Client: The target is a HAD superfamily hydrolase from Lactobacillaceae.

Target sequence: MQQHPAAFDGAQAVLERVVAVGGHNYLMTHRNEQAQVYLQEAGLAQYFTDAVTAAQPFPRKPDPAALNYLLDKHQVDRRQAVMVGDRNLDIDAGHNAGIAGYLFDIDRLIHVTSTPEVQVTNLNELLPLVR

Starting minibinder: PPAPPGAPVNTIVLAYDPLLDLLAAPASPRFGPFLERVEGLSDEEQAREFREFMREEHGEDVDEEEARIAVALLRQYLAQ

Predicted starting complex, target first:
């Protein structure tokens, strides 16, 4: 069994809930394939439908190109989609792609310069929003 | 148009970063040298050392804000 920090609590439950309601999870990272290996080792890879990694030549966040690629490819209803990130540029990228931005700010360390629709310090706080 | 605050959602795009590396796998062997290096340092000093550690060991440029988050999460891992 893998052990996770308390801040990671709820990640599986949220990802599972999205799948259970007929939705999809996507990964967006500027890292290489190692990110996906870590998710597989954590038992979380099964909950993701697709990903954008450093292997694809998209402009960096907050440019919406990578998000638009995923959203268009999978015909995602933007009104039901959210970018969950831990940085202001994640929220800005979400907004530039026409989706909501949820800021995950575990210790309230972020000087918030974006306008997140929701701010959380624990991923379990997202469960009531996934329906 | 974006969902308003509190509206239901069914699609999540999760941003991946050094924070997610820490969260997705047990941290201890990967961060042992870092943990020894920062014992007794202030939060600001630990974040600065984390940035250098990630650059030296993983070739990753981590900004100060991301480093503060990552160190906070690593401490939570250790508290378990």
């Amino acid at each position: 069994m893998q052990q996770h920090p308390a801040a990671f609590d709820g990640a599986q439950a949220v990802l599972e809930r999205v799948v259970a309601v007929g939705g999809h999870n996507y990964l967006m990272t500027h890292r290489n394939e190692q990110a996906q290996v870590y998710l597989q080792e954590a038992g979380l890879a099964q909950y993701f439908t697709d990903a954008v990694t450093a292997a694809q030549p998209f402009p960096r966040k907050p440019d919406p190109a990578a998000l638009n690629y995923l959203l268009d490819k999978h015909q995602v209803d933007r009104r039901q989609a959210v970018m969950v990130g831990d940085r202001n540029l994640d929220i800005d990228a979400g907004h530039n792609a026409g989706i909501a931005g949820y800021l995950f700010d575990i210790d309230r360390l972020i000087h918030v310069t974006s306008t997140p629709e929701v701010q959380v310090t624990n991923l379990n706080e997202l469960l009531p929003l996934v329906r | 148009p974006p969902a308003p605050p509190g509206a239901p959602v069914n699609t999540i795009v999760l941003a991946y970063d050094p924070l997610l590396d820490l969260l997705a796998a047990p941290a201890s062997p990967r961060f042992g040298p870092f943990l020894e290096r920062v014992e007794g340092l202030s939060d600001e000093e630990q974040a600065r050392e984390f940035r250098e550690f990630m650059r030296e060991e993983h070739g990753e440029d981590v900004d100060e804000e991301e480093a503060r988050i990552a160190v906070a999460l690593l401490r939570q891992y250790l508290a378990q």

Consultant: All structures and binding effects here are a model's predictions, presumably sensible but not measured.

Client: What happens with the binder swaps I12S and A72S? I12 pairs its backbone with target H24 and Y26 and touches V18 and V84, while A72 only grazes target D107 and L109.

Consultant: Together they are expected to reduce affinity, so the starting design remains the current lead. The mutant has no reliable pose, leaving its contacts unknown. Losing isoleucine's hydrophobic bulk may matter, but the swaps cannot be separated.

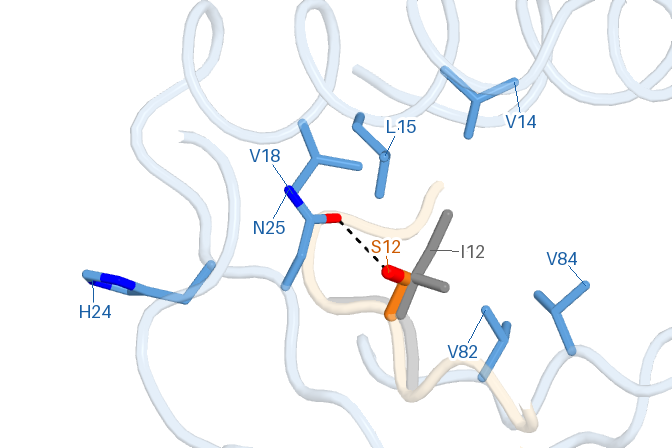
I12S near target V18, V82 and V84, with the old side chain gray, the new one orange and target residues blue. Dashes in these pictures mark polar contacts in a single prediction; the text follows the consensus of the predictions, so the two can differ.

Client: And Y16L? This loop tyrosine makes a backbone hydrogen bond with target M28.

Consultant: Predicted affinity increases greatly, and this mutant becomes the current lead. Leucine nestles against target G85, D86, F104 and L123. Its branched, nonpolar side chain probably fits a pocket that the longer, rigid tyrosine does not.

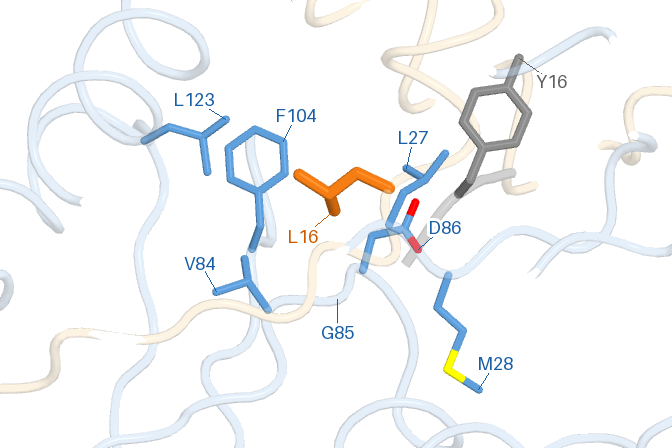
Y16L among target M28, G85, D86, F104 and L123.

Client: What about P26M with A27S? Both sit in the binder's first helix, without lasting target contact.

Consultant: The pair is predicted to stabilize the complex, so both join Y16L in the current lead. S27 touches target Y38, and binder L20 gains contact with target L27 and R31, while M26 finds no steady partner. Removing proline may relax the helix, though neither swap can be credited alone.

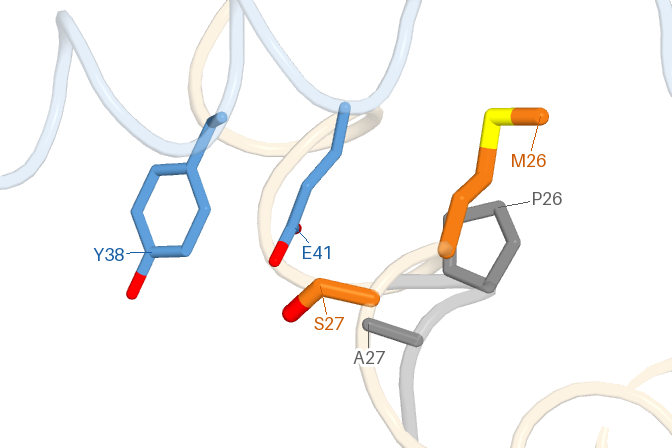
P26M and A27S with target Y38 and E41.

Client: Binder D17, at the start of that helix, touches and hydrogen-bonds to target T29 and H30. What does D17S do?

Consultant: It is predicted to diminish binding. Serine keeps only the hydrogen bond to H30, suggesting that a longer side chain or a carboxylate is needed to engage T29 too.

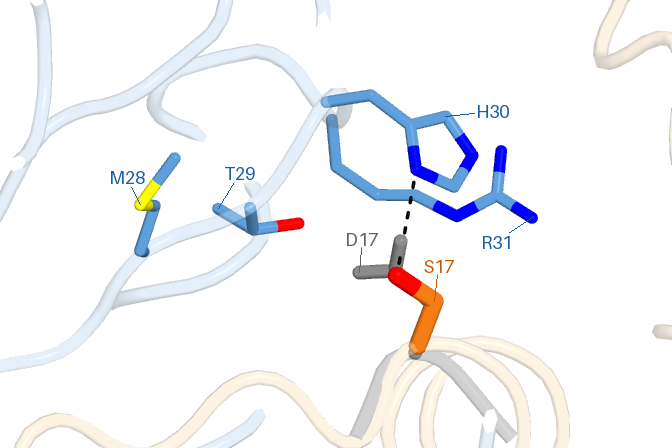
D17S beside target T29 and H30.

Client: How about V9T? This loop valine touches target Q80, V82 and Y102, with backbone bonds to L129 and R131.

Consultant: Predicted affinity decreases. Threonine keeps those bonds, hydrogen-bonds to the backbone of target Q80 and reaches V130, but loses Y102. The shapes are similar, so the site seems to prefer a methyl to a hydroxyl.

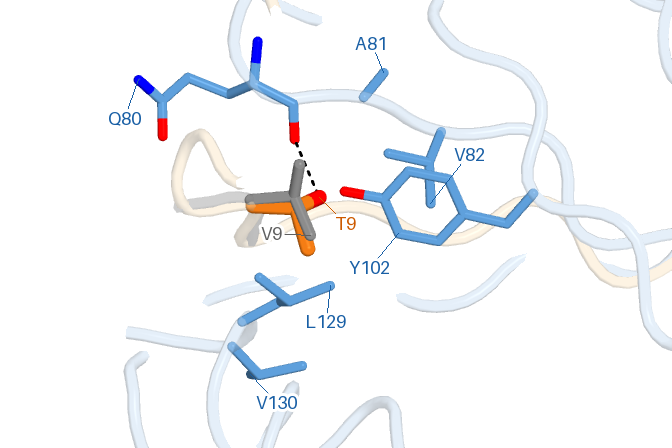
V9T near target Q80, V82, Y102 and V130.

Client: What of V13Q with S27M? V13, in the binder's strand, pairs with target V82 and V84 and touches Y26, M28, L67 and M83. S27 touches target Y38.

Consultant: This mutant is expected to reduce affinity. Q13 keeps the pairing and trades target M28 for L70, while M27 adds target E41. A polar amide in such hydrophobic surroundings is a plausible cost, although S27M could contribute.

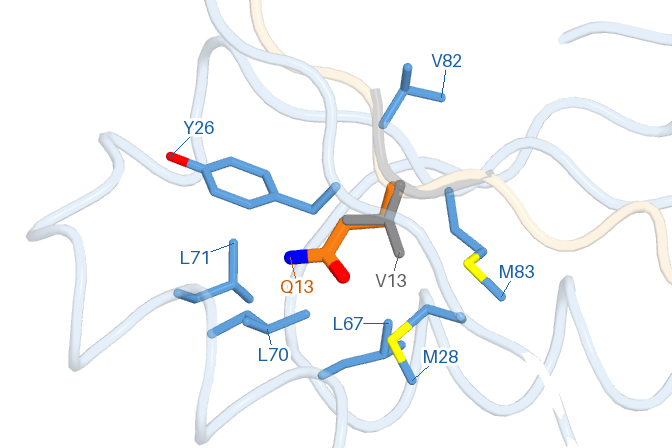
V13Q among target Y26, M28, L67, L70 and M83.

Client: And L20E? In the first helix, L20 rests against target L27, T29, R31 and L39.

Consultant: The swap is predicted to destabilize the complex severely. Glutamate hydrogen-bonds to target T29 and touches A35, but gives up both leucines, and binder L16 loses target G85 and F104. Burying a charge here probably costs more than a hydrogen bond repays and unsettles nearby packing.

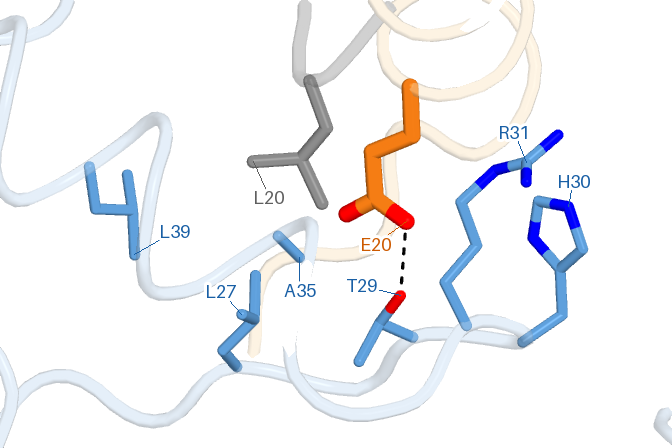
L20E near target L27, T29, R31, A35 and L39.

Client: Does A7N matter? This loop alanine only brushes target Y102 and L129.

Consultant: It is predicted to diminish binding. Asparagine is just as peripheral, so its own contacts offer no explanation. Binder V9 does lose target Y102, which may reflect a shifted loop.

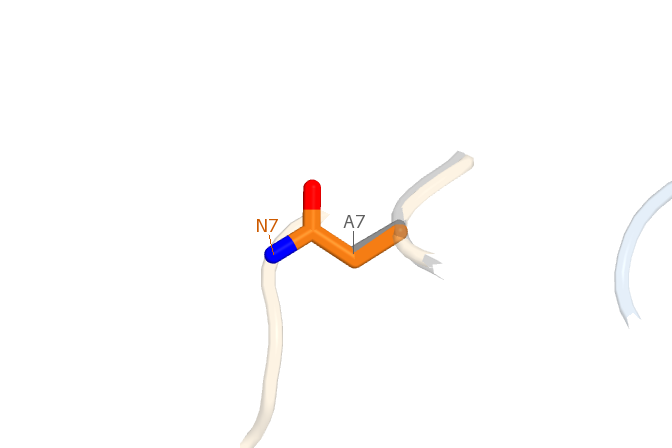
A7N, with no target residue close enough to be drawn.

Client: What about P2R? Near the binder's N-terminus, P2 lies against target G98, I99 and A100.

Consultant: Predicted affinity is essentially unchanged, and the current lead stays. Arginine exchanges G98 for target H95 and forms a salt bridge with E117. That bridge is probably exposed, with water competing for both charges.

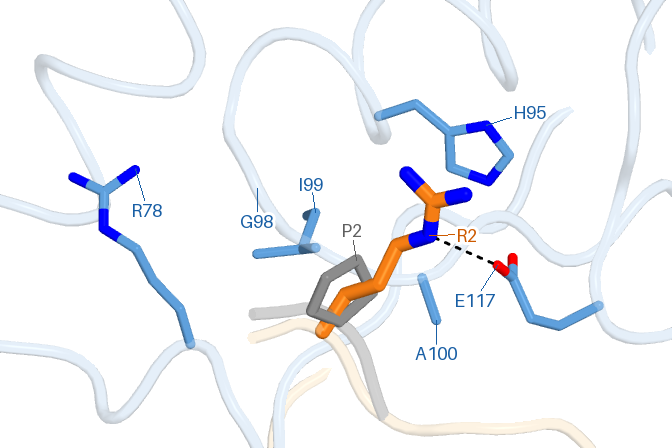
P2R near target H95, I99, A100 and E117.

Client: And H58R? H58, in the binder's third helix, scarcely reaches target Y38.

Consultant: Binding is expected to stay about level, so the swap is not kept. Arginine leans on Y38 and hydrogen-bonds to it, while binder L20 loses target R31. The gain may be offset, or simply worth little.

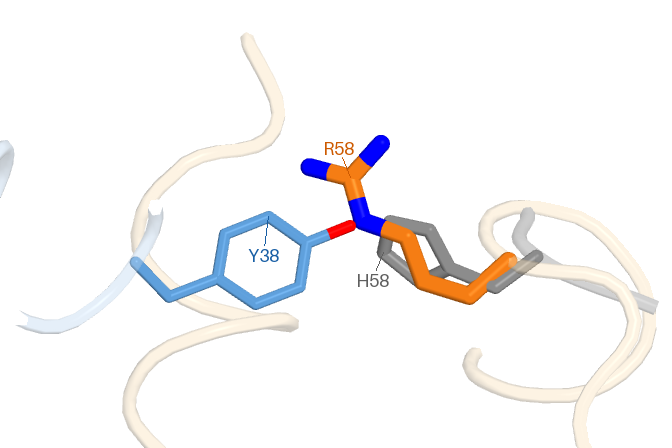
H58R beside target Y38.

Client: How does I12S fare with L14Y? Both strand residues pair with the target's backbone. I12 also touches target V18, V82 and V84, and L14 touches target F48 and V84.

Consultant: The combination is predicted to destabilize the complex. The pairing survives, and Y14 keeps its neighbors and adds target L15. S12 hydrogen-bonds to target N25 but leaves the valines. Both I12S mutants fare worse, which hints at a need for hydrophobic bulk, though neither isolates that swap.

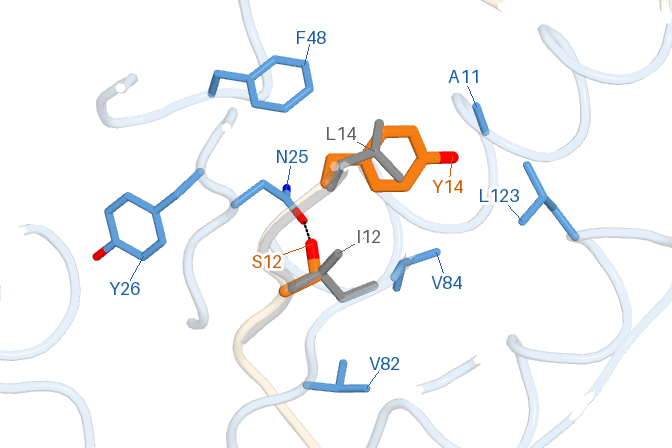
L14Y and I12S near target N25, F48, V82 and V84.

Client: What does A15S do? At the strand's end, A15 touches target M83 and pairs with V84.

Consultant: Predicted affinity decreases. Serine keeps both contacts and adds hydrogen bonds to target K61 and D90, but binder D17, L20 and S27 each lose an interaction. The new bonds may not repay stripping water from the hydroxyl and its charged partners.

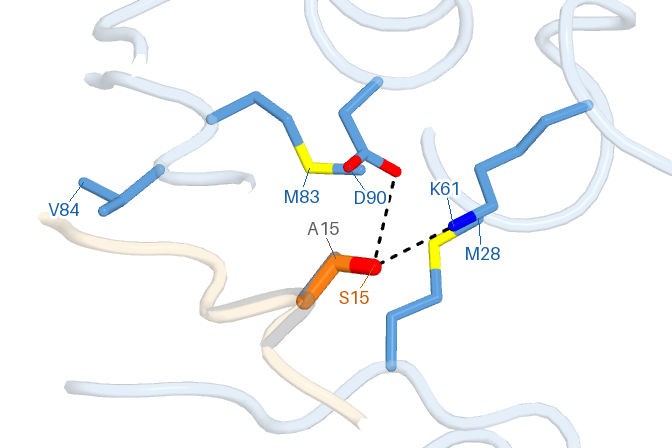
A15S near target K61, M83, V84 and D90.

Client: And L16R with R68H? L16 sits against target G85, D86, F104 and L123. R68, in the binder's fourth helix, touches target L109 and forms a salt bridge with D107.

Consultant: These swaps are predicted to diminish binding. R16 forms a salt bridge with D86 and retains F104, but loses G85 and L123. H68 loses its bridge and hardly reaches L109. Either loss could be responsible.

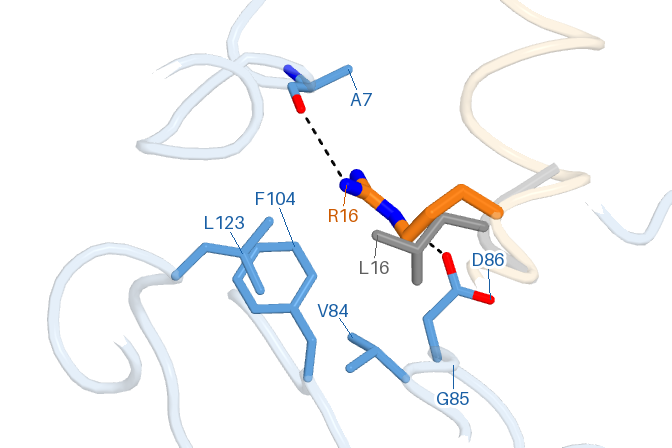
L16R near target D86, F104 and L123.

Client: What about L16N with Y77H? L16 occupies that same pocket, and Y77, in the fourth helix, touches target F8.

Consultant: The mutant is expected to reduce affinity. N16 only skims target D86 and F104, while H77 leaves F8 for target A7, hydrogen-bonding to its backbone. Both give up nonpolar contact, a likely shared cause.

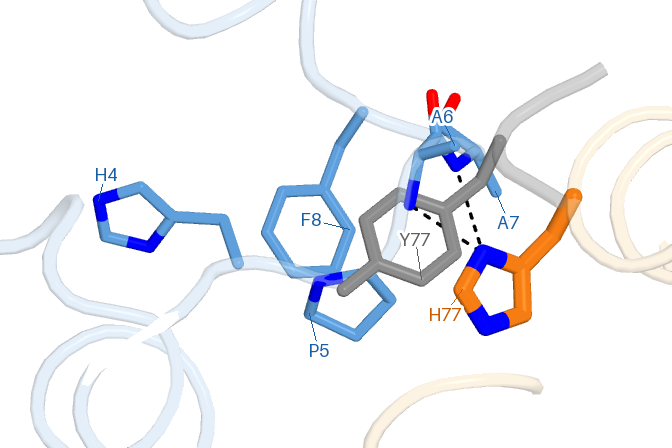
Y77H near target A7 and F8.

Client: How about N10S with D17E? N10 touches target Q80 and makes backbone bonds with it and H24. D17 engages target T29 and H30.

Consultant: Predicted affinity holds roughly steady, and the current lead stands. S10 keeps the backbone bonds, which need no particular side chain. E17 still hydrogen-bonds to T29 and now to the backbone of H30, so either acid seems able to serve.

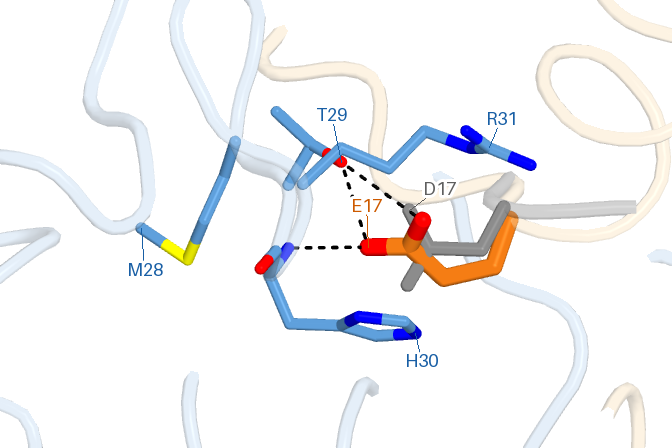
D17E beside target T29 and H30.

Client: And A72L with Q76Y? Both fourth-helix residues touch target I106, and Q76 hydrogen-bonds to the backbone of target T121.

Consultant: They are predicted to destabilize the complex. Both keep I106 and reach target D107, Y76 through a hydrogen bond. However, the T121 bond disappears, and binder R68 loses target D107 and L109. The added bulk may displace the helix.

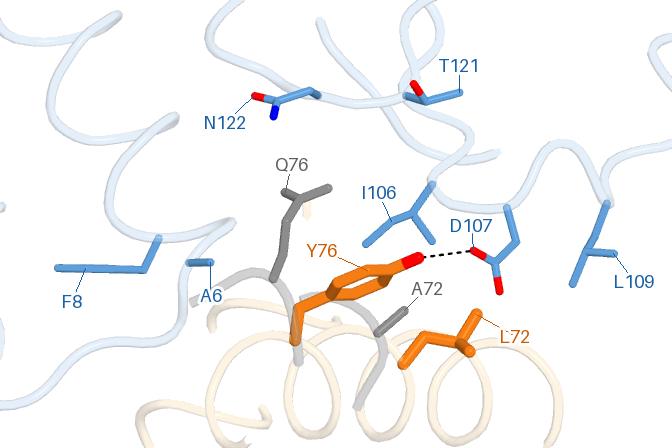
Q76Y and A72L near target I106, D107, L109 and T121.

Client: What does L16D do, replacing the leucine that contacts target G85, D86, F104 and L123?

Consultant: It is expected to reduce affinity. Aspartate loses that packing and puts its negative charge close to D86. Repulsion and an unfilled pocket probably both count.

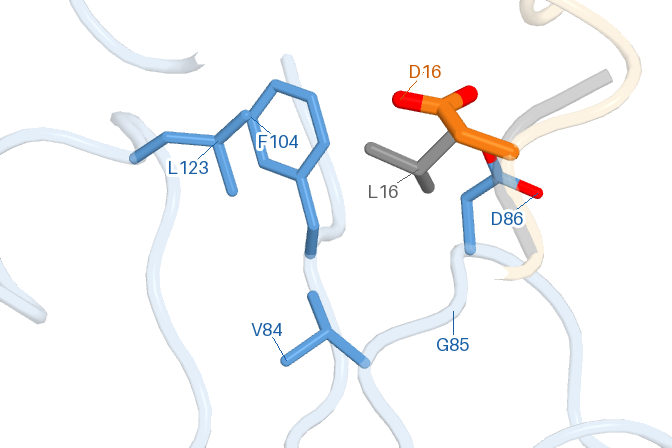
L16D near target G85, D86, F104 and L123.

Client: Which design comes out best overall?

Consultant: The current lead, carrying Y16L, P26M and A27S, is predicted to boost binding greatly over the start, with a confidently modelled interface.

Its sequence: PPAPPGAPVNTIVLALDPLLDLLAAMSSPRFGPFLERVEGLSDEEQAREFREFMREEHGEDVDEEEARIAVALLRQYLAQ

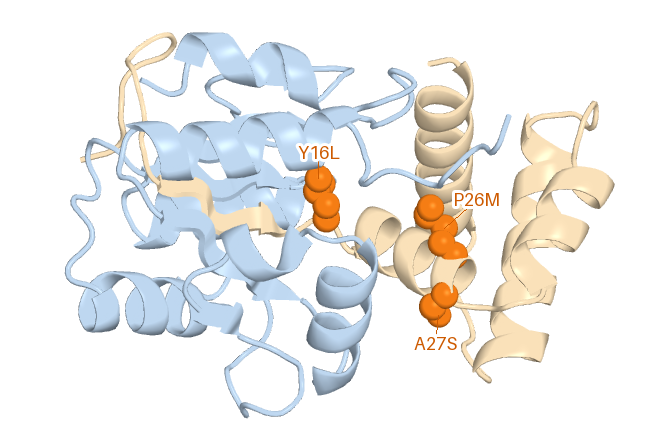
The whole final complex, with the target pale blue, the binder pale orange and side chains that differ from the start as orange spheres.

Client: So what does this target want from a binder?

Consultant: The predictions favor a strand at binder positions 11 to 15, paired between target segments H24 to M28 and Q80 to V84. They favor nonpolar side chains in and beside it: valine at 9, alanine at 15 and, on evidence from paired swaps only, I12, V13 and L14.

The clearest preferences are leucine at binder 16, against target F104 and L123, and leucine at binder 20, against target L27 and L39. Binder 17 suits an acid that engages target T29 and H30. M26 and S27 are favored as a pair, and alanine beats asparagine at 7.

In the fourth helix, the predictions tentatively favor keeping R68 by target D107, A72 and Q76 by target I106, and Y77 by target F8. They argue against charges at binder 16 or 20, extra bulk at 72 and 76 together, and trading nonpolar packing for hydrogen bonds. Added polar contacts from binder 2 or 58 bring no predicted gain.